Reshaping a minibinder against an acylphosphatase

The binder covers a patch of an acylphosphatase from Methanomicrobiales where a glycine-rich loop runs into a helix, with a strand alongside. This surface mixes nonpolar side chains, arginines and exposed backbone.

The target sequence is: MRIRGTIIIRGVVQGVGFRPFVYAKAREFGITGTVKNLGSEVEIHAFGDRFEEFLEAVSRGTLLSHIDSVDVQDLRDNPPDTFTILESGSGSLSGFIPADIGTCDDCVADMFAPGGR

The 73-residue binder starts as: SRYLVEYLARARSRRELERRARILHRRYGIPSEDILLRIAQAINREKDPRRKRRLERVFDIVYAFFPREARNQ

Predicted starting complex, target first:
């Protein structure tokens, strides 16, 4: 039974909530590692006793995604303590976020107060 | 991005949190994936365990909410 691996998922997996879905499944199964977007594919480094359950869950995809292939390779890195979404490049998230969000902060400014818990 | 996560985290109920997530998505045009990714990044950077657990609950509620909203589009 495999307890770690690099999972390469190819298909329609950008802009359809796939990386948040992978993150949610990792937390559900106690998986540590990373997920990042490599353009036409998503790369997941996954460590944990429930690796096979995690692999099965992410291989089903989301309602909006279409998975063409799933490849699993050996993974030799040291296990991290958490599961982290990595940035694929400096512009990938900023390219999807409208630049004027900061100029509309007045709409939500009254909702920020110090002392969150 | 800090403002976005704090806006969501200050919600006092599930219904209020869902309403705020919808405002960010529909009114401000922020893709649902980006909202969730920002919450996840805030969780990773948070050092206070109580705050971290709160942000994890925020993530879970918003995550469950957005698939339902996507179907209604």
């Amino acid at each position: 039974m495999r307890i770690r691996g690099t999972i390469i998922i190819r298909g329609v997996v950008q802009g359809v909530g796939f990386r948040p879905f992978v993150y949610a499944k990792a937390r559900e199964f106690g998986i540590t590692g990373t997920v990042k977007n490599l353009g036409s594919e998503v790369e997941i480094h996954a460590f944990g006793d429930r690796f096979e359950e995690f692999l099965e869950a992410v291989s089903r995809g989301t309602l909006l995604s279409h998975i063409d292939s799933v490849d699993v390779q050996d993974l030799r890195d040291n296990p991290p303590d958490t599961f982290t979404i990595l940035e694929s490049g400096s512009g990938s998230l900023s390219g999807f976020i409208p630049a004027d969000i900061g100029t509309c902060d007045d709409c939500v400014a009254d909702m920020f107060a110090p002392g969150g818990r | 991005s800090r403002y976005l996560v704090e806006y969501l985290a200050r919600a006092r109920s599930r219904r209020e949190l869902e309403r705020r997530a919808r405002i960010l998505h529909r009114r401000y045009g922020i893709p649902s994936e980006d909202i969730l990714l920002r919450i996840a990044q805030a969780i990773n950077r948070e050092k206070d365990p109580r705050r971290k657990r709160r942000l994890e609950r925020v993530f879970d509620i918003v995550y469950a909410f957005f698939p339902r909203e996507a179907r209604n589009q």

All structures and outcomes here are computed, and none is measured. Each variant is built on, and compared with, the best design so far, called the working design. Mutations are always in the binder.

How does a variant with arginine 10 to tyrosine, glutamate 33 to alanine and asparagine 44 to leucine fare?

Result: It is predicted to fare far worse. Alanine cannot reproduce Glu33's salt bridge to target Arg19 or its hydrogen bond to the Gly15 backbone. That may matter, but the variant has no reliable placement to inspect.

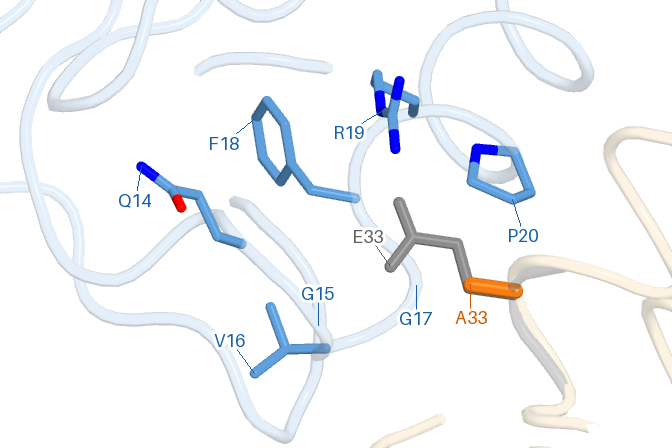
Glutamate 33 to alanine, overlaid on the earlier pose near target Gly15 and Arg19, with the old side chain gray, the new orange and target residues blue. Throughout, dashed lines are the polar contacts of just the one model drawn; the discussion ignores those that don't recur across predictions.

Do leucine 36 to valine and asparagine 44 to valine bring about stronger predicted binding?

Result: No, modelled binding weakens greatly. Leu36 rests on target Pro20 and Asn44 on target Thr84. Valine shortens the first and makes the second nonpolar, and the docking becomes uncertain.

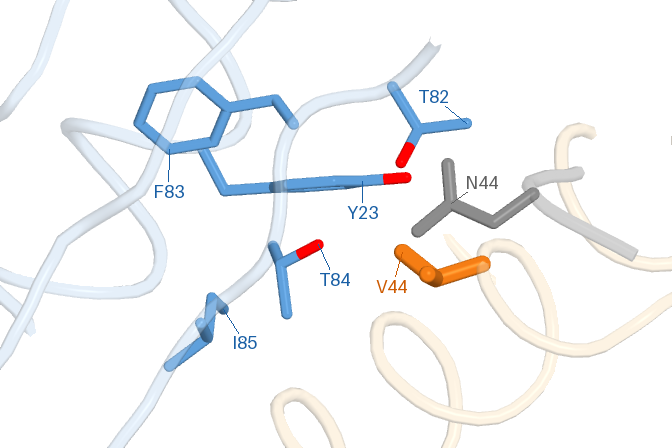
Asparagine 44 to valine, near target Thr82, Phe83 and Thr84.

How does predicted binding shift with leucine 37 to threonine, arginine 54 to glutamate and arginine 71 to alanine?

Result: It shifts upward, and this becomes the working design. Leu37 touches target Arg19, Pro20 and Ile85, whereas Thr37 keeps only Ile85. The smaller residue may let the binder resettle, as its Tyr28 now reaches target Ile101. Positions 54 and 71 make no steady contact, but cannot be ruled out as contributors.

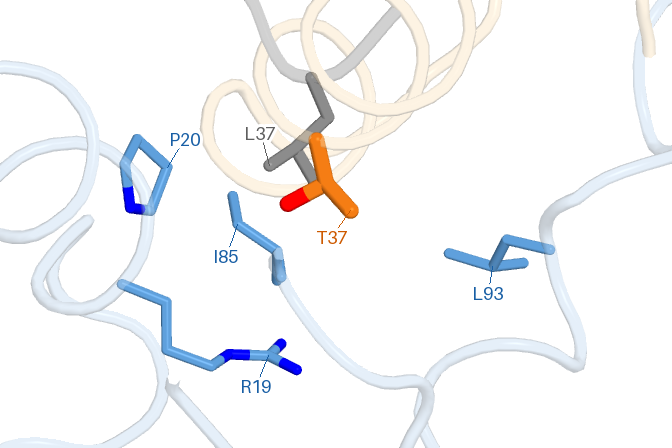
Leucine 37 to threonine, near target Arg19, Pro20 and Ile85.

Alanine 40 to arginine with phenylalanine 59 to tryptophan: keep or toss?

Result: Toss; predicted binding worsens sharply. Both original residues lie against target Tyr23, so enlarging them may crowd it, though no dependable pose emerges.

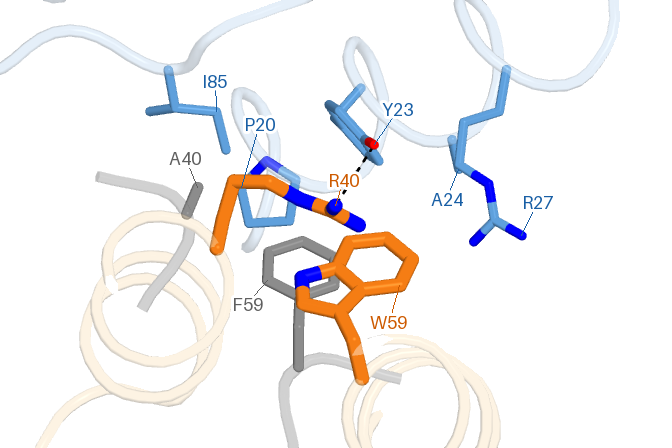
Phenylalanine 59 to tryptophan and alanine 40 to arginine, around target Tyr23.

What do leucine 36 to tyrosine, alanine 40 to valine and phenylalanine 59 to tyrosine do to predicted affinity?

Result: Computed affinity falls steeply. Tyr36 stays on target Pro20, Tyr59 hydrogen-bonds to that proline's backbone, and Val40 adds target Ile85. However, binder Thr37 leaves Ile85 and binder Asn44 loses its hydrogen bond to target Thr84. The added bulk may displace the helix carrying both.

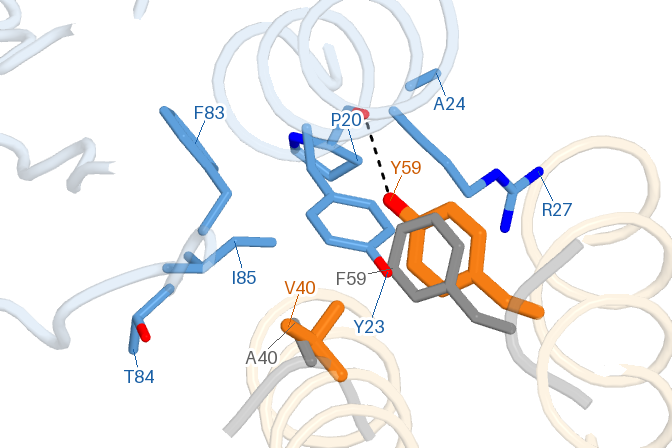
Phenylalanine 59 to tyrosine and alanine 40 to valine, near target Pro20, Tyr23 and Ile85.

Is a variant with arginine 19 to isoleucine and glutamate 33 to glutamine at least as good as the working design?

Result: No, it is predicted to fall short. Ile19 touches target Phe112 but gives up arginine's hydrogen bond to its backbone. Gln33, similar in shape to glutamate but neutral, loses the salt bridge to target Arg19 and only grazes the loop. Either loss could be responsible.

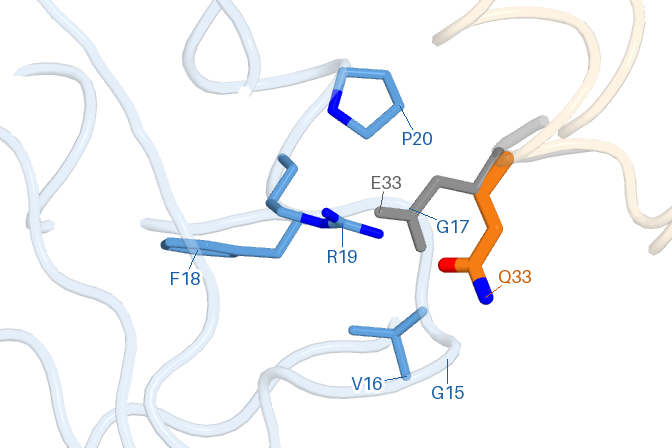
Glutamate 33 to glutamine, near target Gly17, Arg19 and Pro20.

How does the combination of arginine 27 to methionine, threonine 37 to phenylalanine and glutamate 56 to aspartate fare?

Result: Much worse, by prediction. The original residues touch target Phe112, Ile85 and Arg27, respectively. A ring at 37 may be too large, but without a trustworthy pose the cause stays open.

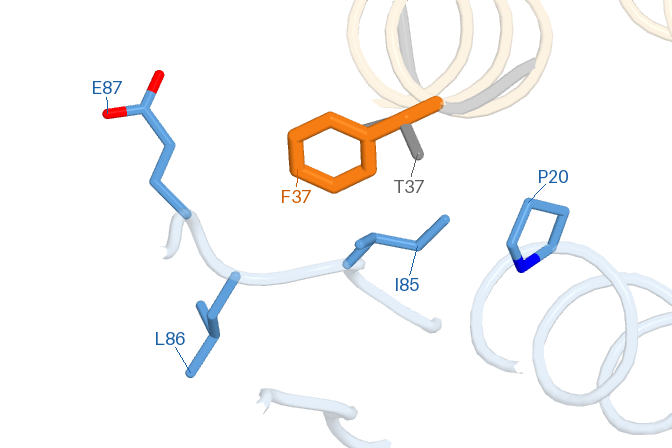
Threonine 37 to phenylalanine, overlaid on the earlier pose near target Pro20 and Ile85.

Do serine 1 to glutamine, arginine 10 to tyrosine and glutamate 33 to tyrosine strengthen predicted binding?

Result: No, it weakens in the model. The tyrosines plausibly hurt by removing salt bridges, from position 10 to target Asp105 and from 33 to target Arg19. Tyr33 lies against target Gly15 instead, and Gln1 merely brushes target Phe96.

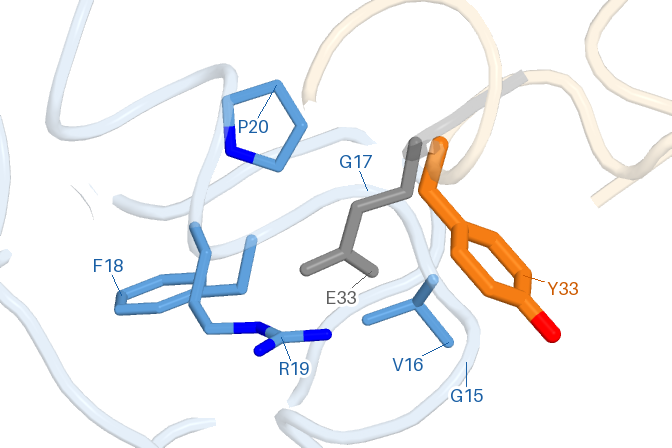
Glutamate 33 to tyrosine, near target Gly15 and Arg19.

Which way does predicted binding move with leucine 24 to tyrosine, leucine 36 to glutamate and phenylalanine 59 to tryptophan?

Result: It moves downward. Tyr24 gains target Ile97 and Trp59 adds target Pro20, so extra contact does not guarantee improvement. Glu36 puts a charge against that nonpolar proline, a possible cost.

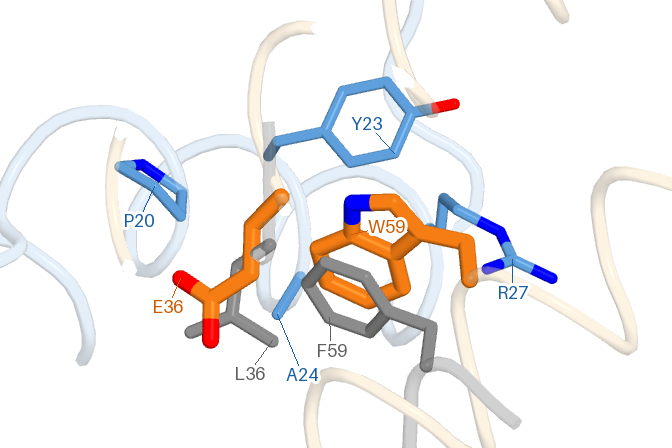
Phenylalanine 59 to tryptophan and leucine 36 to glutamate, near target Pro20 and Tyr23.

Tyrosine 3 to methionine with proline 67 to glutamate: keep or toss?

Result: Keep; predicted binding improves, making this the working design. Position 3 lets go of target Gly102, while Glu67 reaches target Val16, which proline did not. Binder Leu36 and Tyr63 also close onto Val16. Covering this valine may be the benefit, and replacing proline may help the helix.

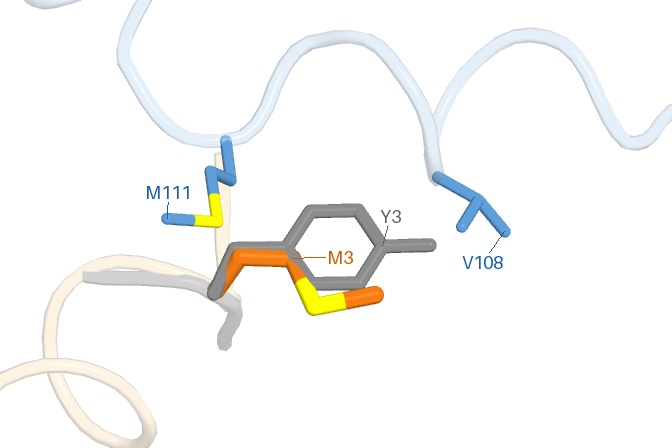
Tyrosine 3 to methionine, with the old binder overlaid on the new pose, near target Val108 and Met111.

How do tyrosine 7 to aspartate and threonine 37 to valine affect predicted affinity?

Result: There is no discernible computed effect, so the working design stays. Position 7 has no steady contact either way. Valine, shaped like threonine, keeps target Ile85 and adds Pro20, suggesting that the hydroxyl is dispensable.

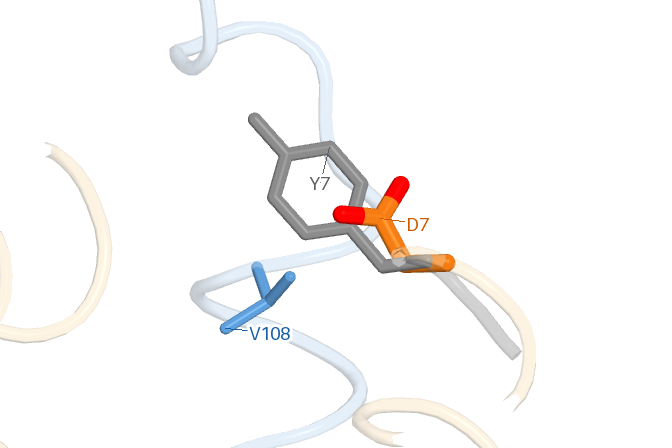
Tyrosine 7 to aspartate, with the old binder overlaid on the new pose, near target Val108.

Does a variant with arginine 10 to lysine, alanine 40 to threonine and phenylalanine 59 to leucine measure up to the working design?

Result: No, it is predicted to fall far short. Arg10 has no steady contact here, so suspicion falls on the pair against target Tyr23, where one residue grows and the other loses its ring. The placement is too uncertain to confirm this.

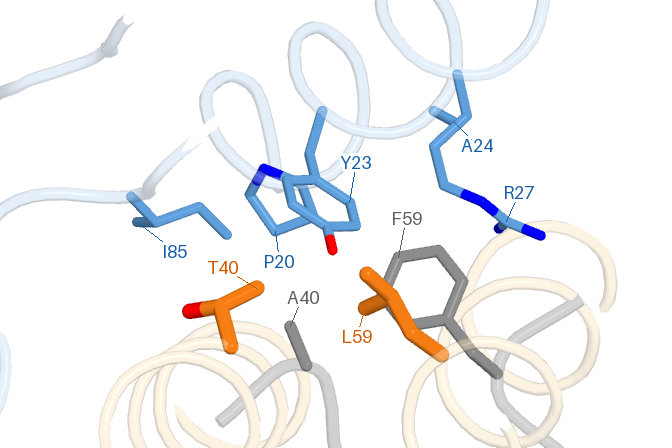
Phenylalanine 59 to leucine and alanine 40 to threonine, near target Pro20, Tyr23 and Ala24.

How do methionine 3 to phenylalanine, tyrosine 28 to isoleucine and glutamate 33 to lysine fare together?

Result: They fare far worse in the prediction. Phe3 finds no steady partner, and Ile28 keeps target Phe112 while adding Ile101. Lys33 is the likeliest cause, replacing the salt bridge with a positive charge near target Arg19.

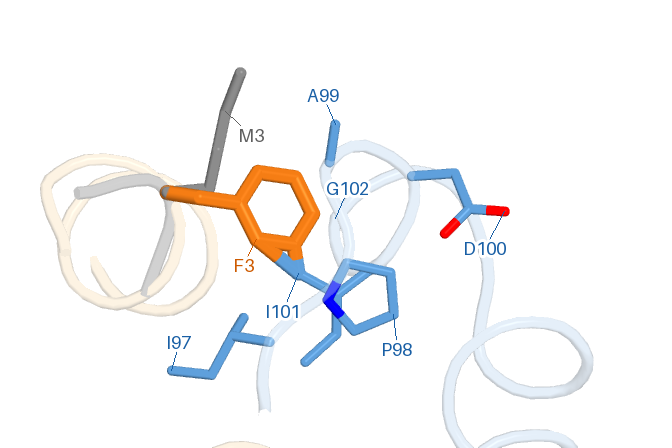
Methionine 3 to phenylalanine, with the old binder overlaid on the new pose, near target Ile97 and Ile101.

Do methionine 3 to tryptophan and tyrosine 7 to methionine give stronger predicted binding?

Result: No, modelled binding about matches the working design, which stays. Previously without steady contacts, position 3 now meets target Ile97, Ile101 and Met111, and position 7 meets target Val108 and Phe112. The contacts do not explain why this brings no gain.

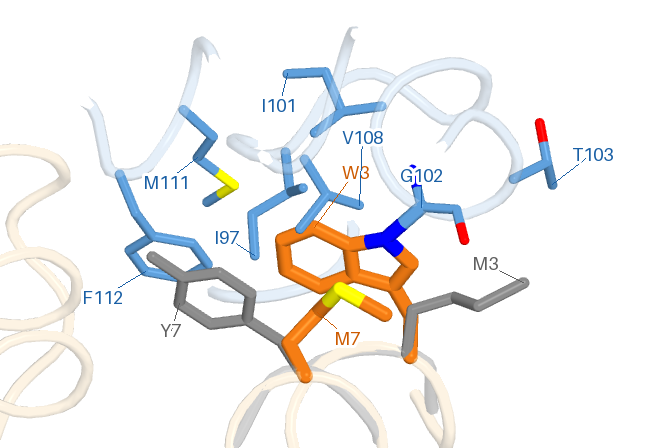
Methionine 3 to tryptophan and tyrosine 7 to methionine, with the old binder overlaid on the new pose, near target Ile101, Met111 and Phe112.

How does predicted binding shift with methionine 3 to aspartate, isoleucine 30 to lysine and isoleucine 43 to leucine?

Result: It shifts far downward. Asp3 and Lys30 only skim the target, while Leu43 sits more firmly on target Tyr23. The binder's first residues gain backbone hydrogen bonds, but its Leu36 leaves target Val16 and its Asn44 leaves target Thr82, perhaps a poor trade.

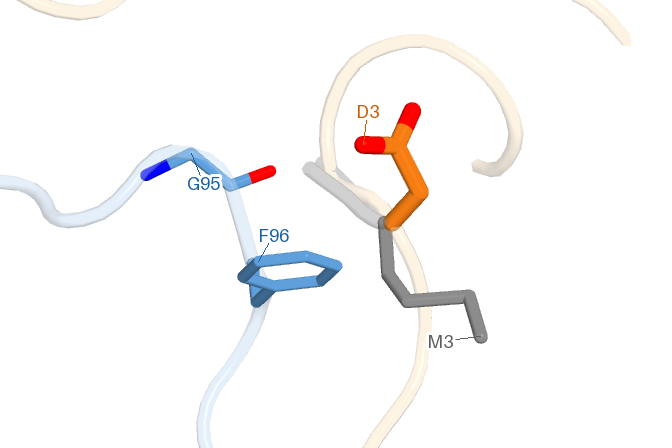
Methionine 3 to aspartate, with the old binder overlaid on the new pose, near target Gly95 and Phe96.

Arginine 38 to alanine with asparagine 44 to serine: keep or toss?

Result: Either; predicted binding is about the same, and the working design stays. Arg38 has little contact to lose. Ser44 keeps the hydrogen bond to the target's Phe83 backbone and adds one to Thr84, but binder Leu36 and Tyr63 leave target Val16, possibly cancelling the benefit.

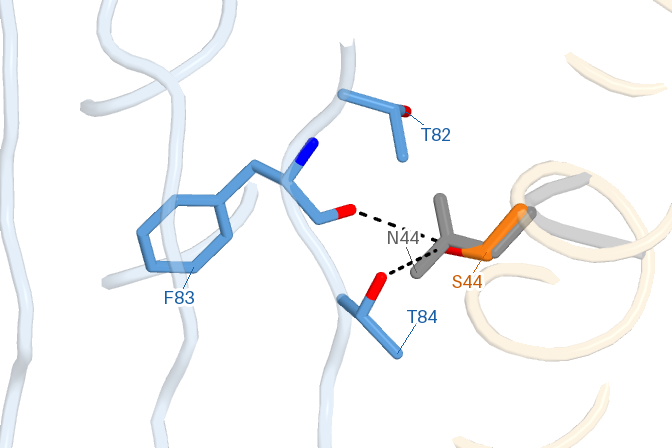
Asparagine 44 to serine, with the old binder overlaid on the new pose, near target Phe83 and Thr84.

What is the effect of arginine 10 to glutamine, serine 32 to alanine and asparagine 44 to threonine on predicted affinity?

Result: Computed affinity increases, and all three mutations are kept. Contacts at 10 and 32 hardly change. Thr44 keeps target Thr82 and the hydrogen bond to the Phe83 backbone while adding Thr84, and binder Ala40 and Gln41 engage target Ile85. Threonine's hydroxyl and methyl plausibly suit this strand, though the mutation is not tested alone.

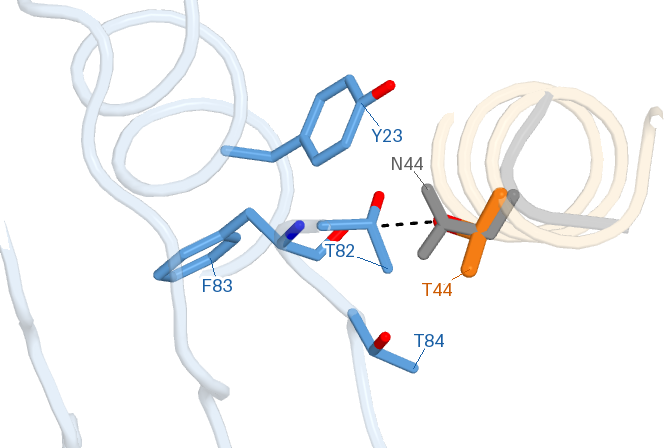
Asparagine 44 to threonine, with the old binder overlaid on the new pose, near target Thr82, Phe83 and Thr84.

That variant is the best overall, predicted to bind far better than the start, with a confidently modelled interface.

Its sequence is: SRMLVEYLAQARSRRELERRARILHRRYGIPAEDILTRIAQAITREKDPRRKRELERVFDIVYAFFEREAANQ

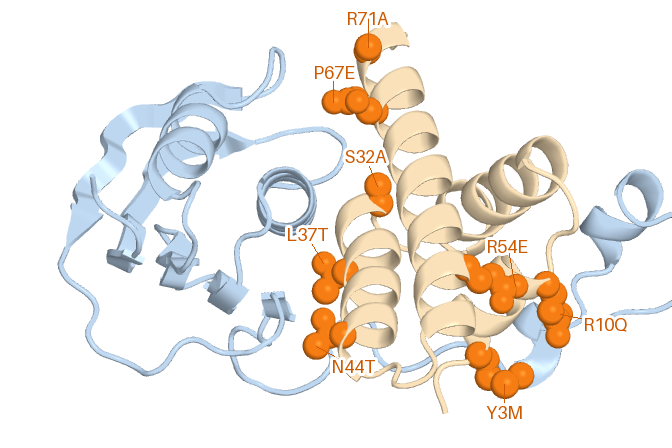
The final complex, with the target pale blue, the binder pale orange and side chains that differ from the start as orange spheres.

What does this target want? The predictions favor an interface carried by the binder's third and fourth helices: Glu33 paired with target Arg19, Leu36 over target Val16 and Pro20, and tiny Ala40 with aromatic Phe59 against target Tyr23. Along the target strand, they favor a compact threonine or valine at 37 and a small polar residue at 44, with threonine in the best design. Binder Gln41 hydrogen-bonds to that strand, Asp60 pairs with target Arg27, and Tyr63 covers target Val16, Pro20, Phe21 and Ala24, though these three are never varied.

The predictions disfavor removing the negative charge at 33, enlarging 40, replacing Leu36 or Phe59, and putting a large ring at 37 or a purely nonpolar residue at 44. Because every variant combines mutations, each of these preferences is an inference.